# Designing a minibinder against a VRR-NUC domain-containing protein

The target is a VRR-NUC domain-containing protein from Geodermatophilaceae.

Target sequence: MAEYRMSEAQLQDAILELAELRGWLFFHDYDSRRNNPGWPDLFLLHPRTGEIVIAELKAARGRLSGDQKVWIAAFAVAGITVHVWRPIDLTNGQINRALTPGTAPSRTVVTCYPVERYL

Starting binder sequence: MDPAEYRRLRREVNRLMQSMLEGIFGVDPDDVSDEEAERIFRAAERDVRKGLRIASKLPEEERRDYIRAFLVLLRLIRRLLEVRLRRRRQ

The predicted pose of the binder on its target:
């Protein structure tokens, strides 16, 4: 199927397959997103590096909603980039580079709380 | 480990991490009080404690990674709450 005709769901499936192979944990839930307009489609966490990748997925010609822009801005203030990915990003290297552990910008690396605090 | 049990534990871990993120859904930075932010954070901490118990049942080679994932996510939630509070006060 030509990339310009790939659905958001097909794009998501391809990305999640790559993420799983590279050790990323991912979160998705049908009902939760229904109640949270504009929350990004993908939330990936790499437990060994503390890296977080957040992405909004769009078909080739899809546009961001106002609610999506609000969340993207909130993450940006926190120093976290939300990617906006389209099918072309599967082939132009953008998705591959973002999902390669250990290469994320320093602001996407989140230190954890000490485990002793929650034992 | 029984594959069915493993999938059940993984699903429960994923549900808890999603629940932690849901605590900040719909939060308006202009309307968040310090009290509300603390309630959200405390709920996430309860989910972390549950998550650590579930993660301890996972295969030994995966436990540390999932425990770390909960704690990283908790820090992220704190960071997001703090950013929204600062925006309100500016």
């Amino acid at each position: 199927m030509a990339e310009y005709r790939m659905s958001e769901a097909q794009l998501q499936d391809a990305i999640l397959e790559l993420a799983e192979l590279r050790g990323w944990l991912f979160f998705h839930d049908y009902d939760s997103r229904r109640n949270n307009p504009g929350w990004p489609d993908l939330f990936l966490l790499h437990p060994r590096t503390g890296e977080i990748v957040i992405a909004e997925l769009k078909a080739a010609r899809g546009r961001l909603s106002g609610d999506q822009k609000v969340w993207i801005a909130a993450f940006a203030v926190a120093g976290i980039t939300v990617h906006v990915w389209r099918p072309i990003d599967l082939t132009n290297g953008q998705i591959n580079r973002a999902l390669t552990p250990g290469t994320a910008p320093s602001r996407t690396v989140v230190t954890c709380y000490p485990v002793e605090r929650y034992l | 480990m029984d594959p069915a049990e493993y999938r059940r534990l993984r699903r429960e871990v994923n549900r808890l991490m999603q629940s932690m993120l849901e605590g900040i859904f719909g939060v308006d930075p202009d309307d968040v009080s310090d009290e509300e932010a603390e309630r959200i954070f405390r709920a996430a901490e309860r989910d972390v404690r549950k998550g650590l118990r579930i993660a301890s049942k996972l295969p030994e080679e995966e436990r540390r990674d999932y425990i770390r994932a909960f704690l990283v996510l908790l820090r992220l939630i704190r960071r997001l709450l703090e950013v929204r509070l600062r925006r309100r006060r500016q």

Every structure and binding effect described here is a computer prediction, not a measurement.

## Along the binder's third helix

Q: What does L71F/V83Y do to the starting design, our first baseline?

A: It is expected to hurt. Binder Phe71 keeps leucine's contacts with target Tyr113, Val115 and Tyr118 but loses Cys112. Binder Tyr83 touches target Val77 without reaching Ala78 as valine does. The rings may fit these surfaces less closely than the smaller side chains.

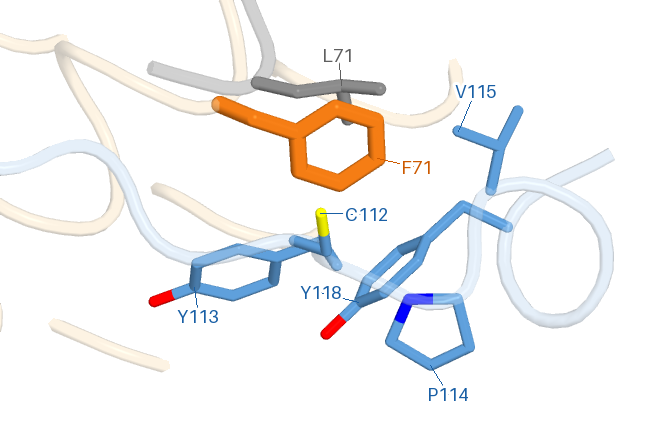
L71F beside target Cys112, Tyr113, Val115 and Tyr118, with the old side chain gray, the new one orange and target residues blue. Dashes in these pictures mark polar contacts in a single prediction; the description keeps to bonds found in a majority of the models.

Q: How does R68I/V83F fare?

A: The pair is predicted to be very harmful, leaving no reliable binding pose. Binder Arg68 hydrogen-bonds to the backbone of target Pro47, which an isoleucine side chain cannot do. That loss, or the added bulk at binder position 83, could be responsible.

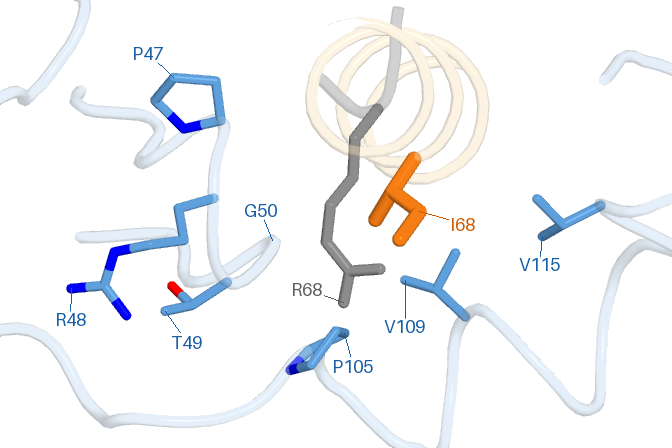
R68I with target Pro47, Arg48, Thr49 and Gly50.

Q: What about A69E/L74F?

A: This is expected to hurt badly, and the binder cannot be placed with confidence. Its Ala69 grazes target Leu25, Leu45 and Pro47, nonpolar surroundings that may reject a charge. Binder Leu74 lies against target Tyr113 and Tyr118, where a ring might fit poorly.

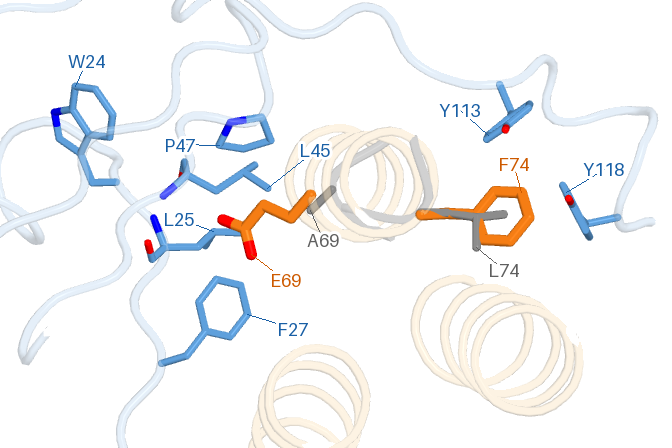
A69E/L74F overlaid on the earlier design's pose, with target Leu25, Leu45, Pro47, Tyr113 and Tyr118.

Q: What follows from Q18L/R68Y?

A: A harmful effect is predicted. Binder residue 18 shifts from target Asp29 to Ser32. Binder Tyr68 meets target Val109 but gives up arginine's Cys112 contact and its hydrogen bond to Pro47, a plausible cost.

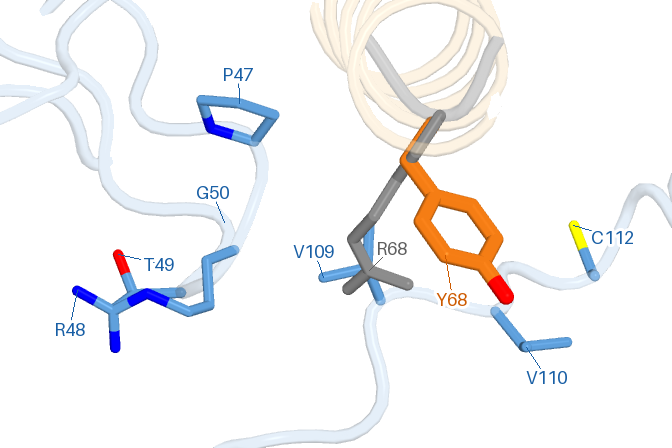
R68Y with target Pro47, Val109 and Cys112.

## The binder's loop and surrounding helices

Q: What is the effect of D30R/L71N?

A: It is expected to help, and becomes the baseline. Binder Arg30 reaches target Val70, whereas aspartate has no steady partner. Binder Asn71 trades leucine's broader nonpolar contact for a hydrogen bond to the backbone of target Val115, and binder Gln18 gains one to the backbone of target His28. These bonds may help seat the binder, but neither substitution can be credited alone.

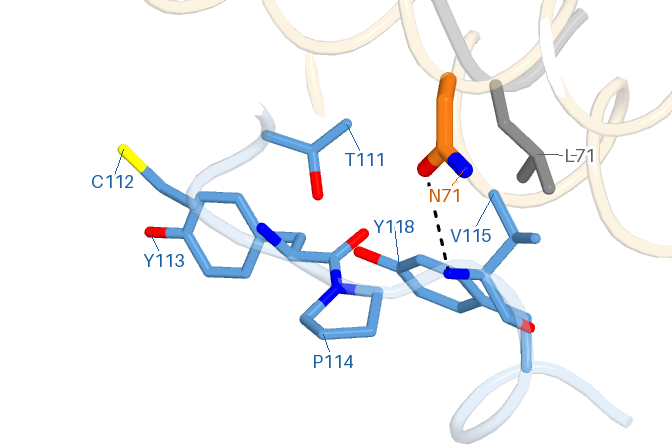
L71N with target Cys112, Tyr113, Val115 and Tyr118.

Q: How does E22R/L74Y compare with this baseline?

A: It is predicted to be very harmful. Binder Glu22 brushes target Tyr30 and binder Leu74 touches target Tyr118, but neither replacement finds a steady partner. Hydrogen bonds from binder Gln18 to target His28 and binder Gly26 to target Asn36 also disappear, suggesting a wider disturbance.

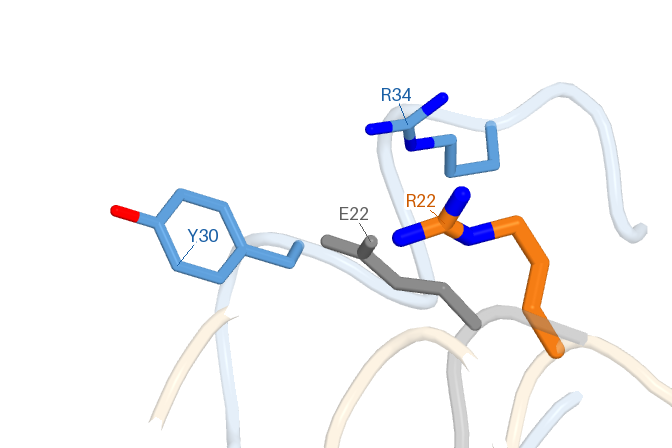
E22R with target Tyr30 and Arg34.

Q: And R79Q/V83F?

A: Expect this pair to hurt considerably. Binder Gln79 skims target Ala78, while arginine also skims Val77. Binder Phe83 keeps target Val77 and adds Ala74. These contacts do not explain so large a setback.

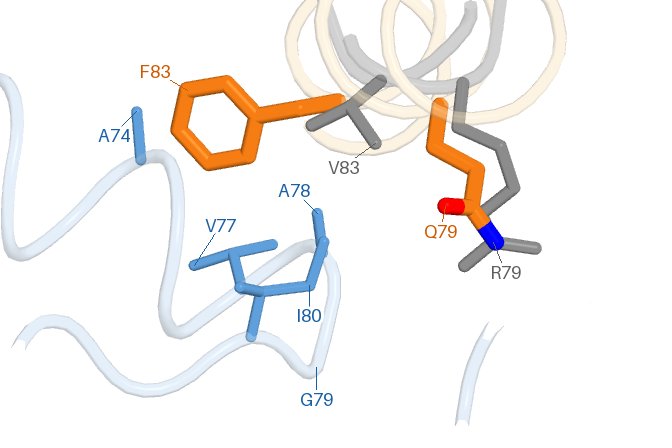
R79Q/V83F with target Ala74, Val77 and Ala78.

Q: What happens with D28F/E45N?

A: The prediction is strongly harmful. Binder Phe28 reaches target Trp71 and Ala74, where aspartate makes no steady contact, but the shorter Asn45 loses glutamate's hydrogen bond to target Tyr118. The bonds to target His28 and Asn36 also go, so the losses may outweigh the new nonpolar contact.

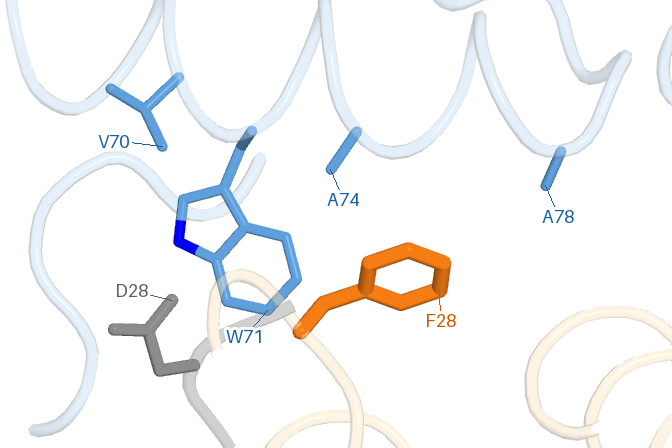
D28F with target Val70, Trp71 and Ala74.

Q: Where does R30G/F41L lead?

A: It is expected to hurt severely, with no dependable pose. Glycine removes the binder side chain that touches target Val70 and may loosen the loop. Leucine replaces the binder ring that rests against target Tyr113. Either could matter.

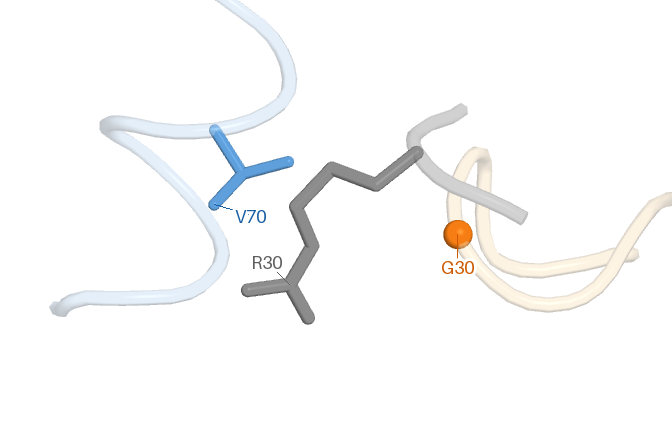
R30G overlaid on the earlier design's pose, with target Val70.

## Around target Pro47 and Arg48

Q: What does F41L/D65N do?

A: This trial is predicted to be very harmful. Binder Leu41 loses target Tyr113, and binder Asn65 keeps target Pro47 but loses Arg48, perhaps because it lacks aspartate's negative charge. Binder Arg68 also loses its bond to Pro47. F41L appears in the previous trial too, making it a suspect, though it is never tested alone.

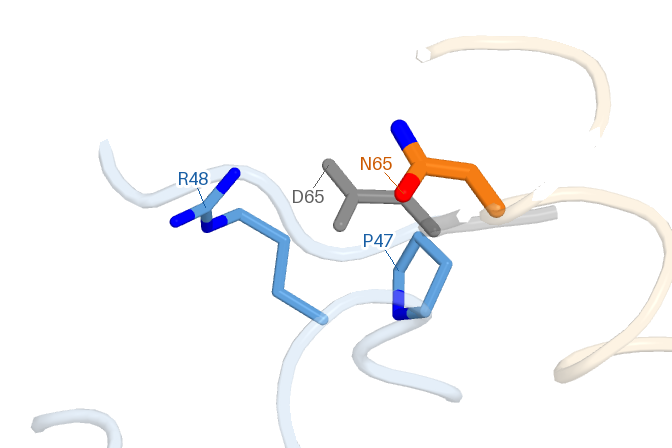
D65N with target Pro47 and Arg48.

Q: What comes of D65E/V72T?

A: The combination is expected to hurt greatly. Binder Glu65 retains both of aspartate's partners and forms a salt bridge with target Arg48. However, binder Thr72 keeps only target Ile52, losing valine's contacts with Leu45 and Gly50. A hydroxyl may suit this nonpolar patch poorly, and the bonds to target His28 and Asn36 vanish as well.

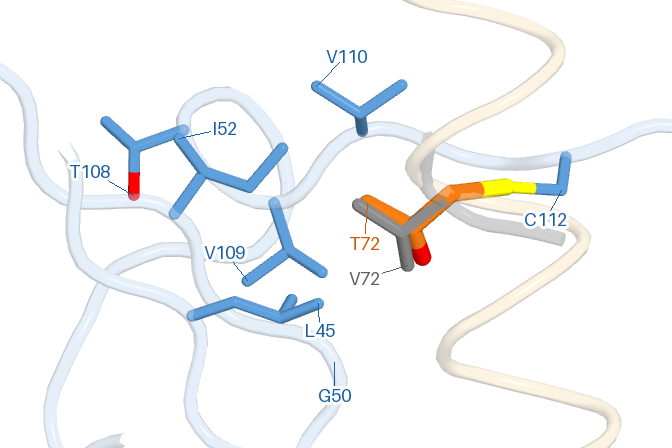
V72T with target Leu45, Gly50 and Ile52.

## The target's Phe27 and Phe43 face and its edges

Q: How does L21F/Y66W turn out?

A: It is predicted to be very harmful, and no trustworthy pose emerges. Binder Leu21 nestles against target Phe27 and Phe43, while binder Tyr66 just grazes target Leu25. Enlarging both may crowd the interface.

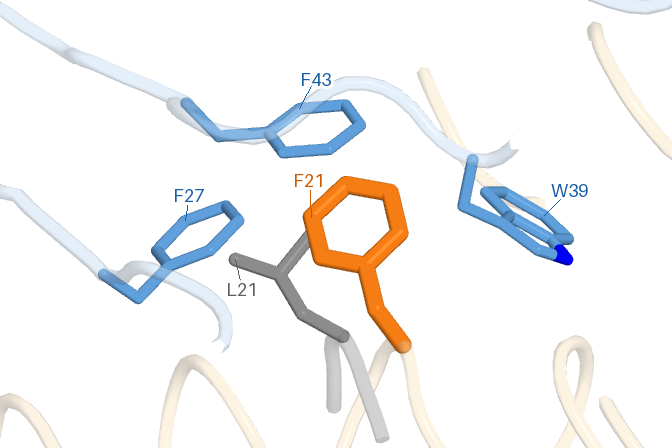
L21F with target Phe27, Trp39 and Phe43.

Q: What about L52A/L76V?

A: A helpful effect is predicted, and the baseline takes on both substitutions. Binder Ala52 gives up leucine's contacts with target Val115 and Leu119. Binder Val76 keeps target Phe43 and Ile80 but loses Phe75, while binder Phe25 gains target His28. Smaller side chains may let the helices settle better, though the contacts alone do not explain the gain.

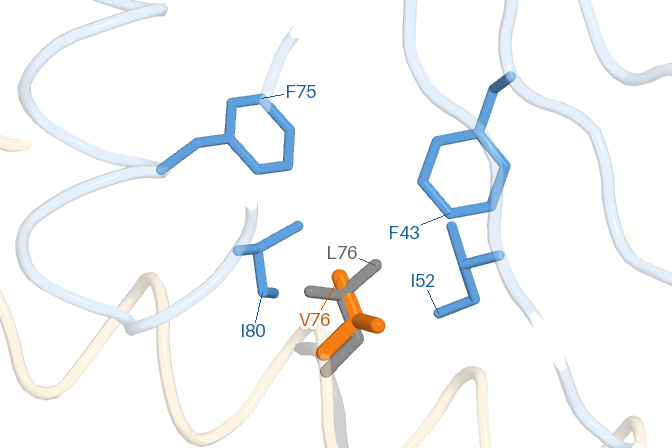
L76V with target Phe43, Phe75 and Ile80.

Q: How does M17Q/Y66F fare?

A: It is expected to hurt. Binder Gln17 keeps target Phe27 but loses methionine's contact with Leu25, possibly because an amide suits that greasy surface less well. Binder Phe66 loses tyrosine's contact with target Pro47 and only brushes Leu25.

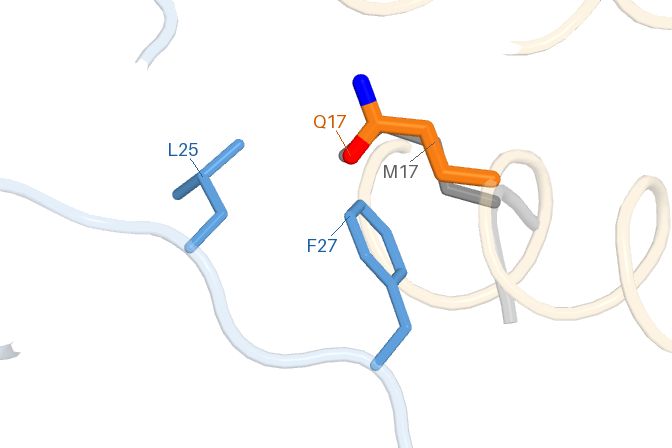
M17Q with target Leu25 and Phe27.

Q: What is the result of A69F/V76L?

A: The pair is predicted to be very harmful, with the pose left uncertain. Binder Ala69 sits against target Leu45, and binder Val76 against target Phe43 and Ile80. Earlier baselines accommodate Leu76, so crowding by Phe69 seems the likelier cause.

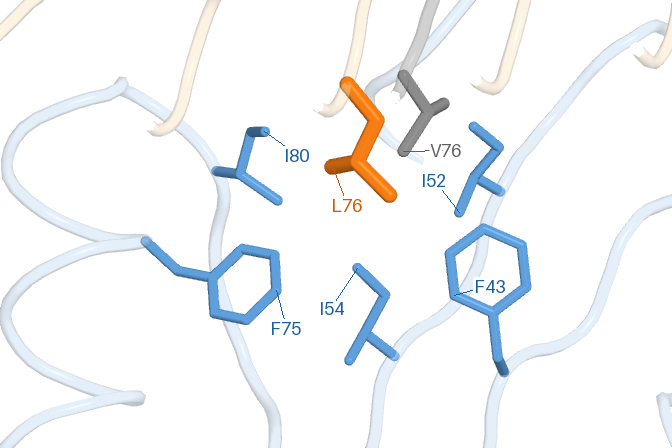
V76L with target Phe43, Phe75 and Ile80.

Q: What does F25M/R64E do?

A: It is expected to help, and becomes the baseline. Binder Met25 keeps phenylalanine's contacts with target Asp29, Asn36 and Trp39 but drops His28, while binder Leu21 gains Trp39. Flexible methionine may let its neighbour fit more closely. Binder residue 64 has no steady target contact before or after, although its charge reversal could contribute indirectly.

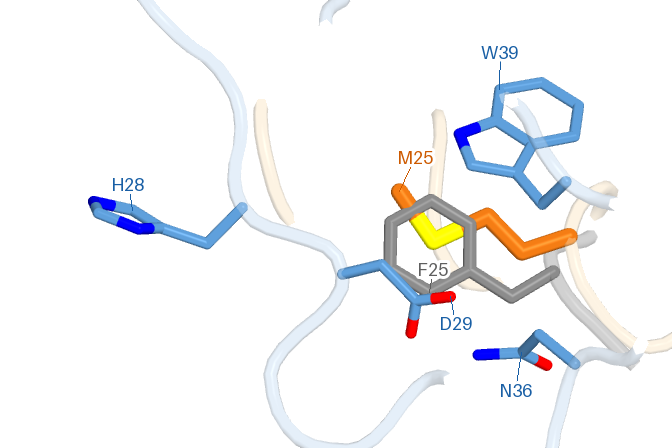
F25M with target His28, Asp29, Asn36 and Trp39.

Q: And D65V/Y66V?

A: These substitutions are expected to hurt badly. Binder Val65 keeps target Pro47 but loses Arg48, and binder Val66 and Met17 both lose target Leu25. Lost charge and shorter reach are plausible causes, and valine is also a poor helix former.

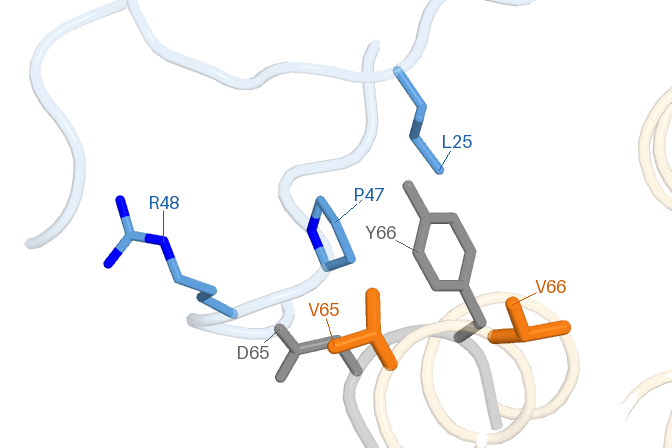
D65V/Y66V with target Leu25, Pro47 and Arg48.

## What this target wants from a binder

The best design carries F25M/D30R/L52A/R64E/L71N/L76V. It is predicted to be far better than the start, with a confidently modelled interface.

Final binder sequence: MDPAEYRRLRREVNRLMQSMLEGIMGVDPRDVSDEEAERIFRAAERDVRKGARIASKLPEEEREDYIRAFNVLLRVIRRLLEVRLRRRRQ

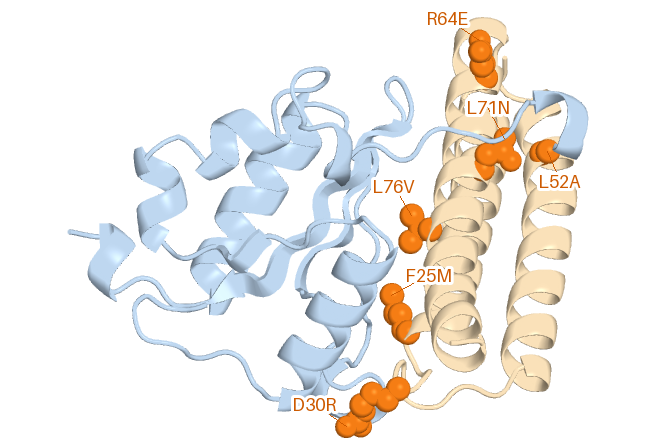
The whole final complex, with the target pale blue, the binder pale orange and side chains that differ from the start shown as orange spheres.

The predictions favor a nonpolar centre of modestly sized side chains. Binder Met17, Leu21 and Met25 cover target Leu25, Phe27, Trp39 and Phe43. Binder Ala69, Val72, Leu73 and Val76 cover target Phe43, Leu45 and Ile80, with Tyr66 beside target Leu25. Binder Pro29, Arg30, Leu80 and Val83 meet the target helix running from Val70 to Val77.

Around this centre, they favor hydrogen bonds to the target backbone: binder Gln18 to His28, Arg68 to Pro47 and Arg48, and Arg79 to Ala78. The backbone of binder Gly26 bonds to target Asn36, and binder Asp65 sits beside target Arg48. Extensive contact near target Tyr118 seems less necessary, since in the final model only binder Val48 remains there.

The predictions argue against aromatic rings at binder positions 21, 69, 74 and 83, polar replacements at 17 and 72, and changes to Phe41, Asp65, Tyr66 or Arg68. Because every trial pairs two substitutions, these preferences remain inferences.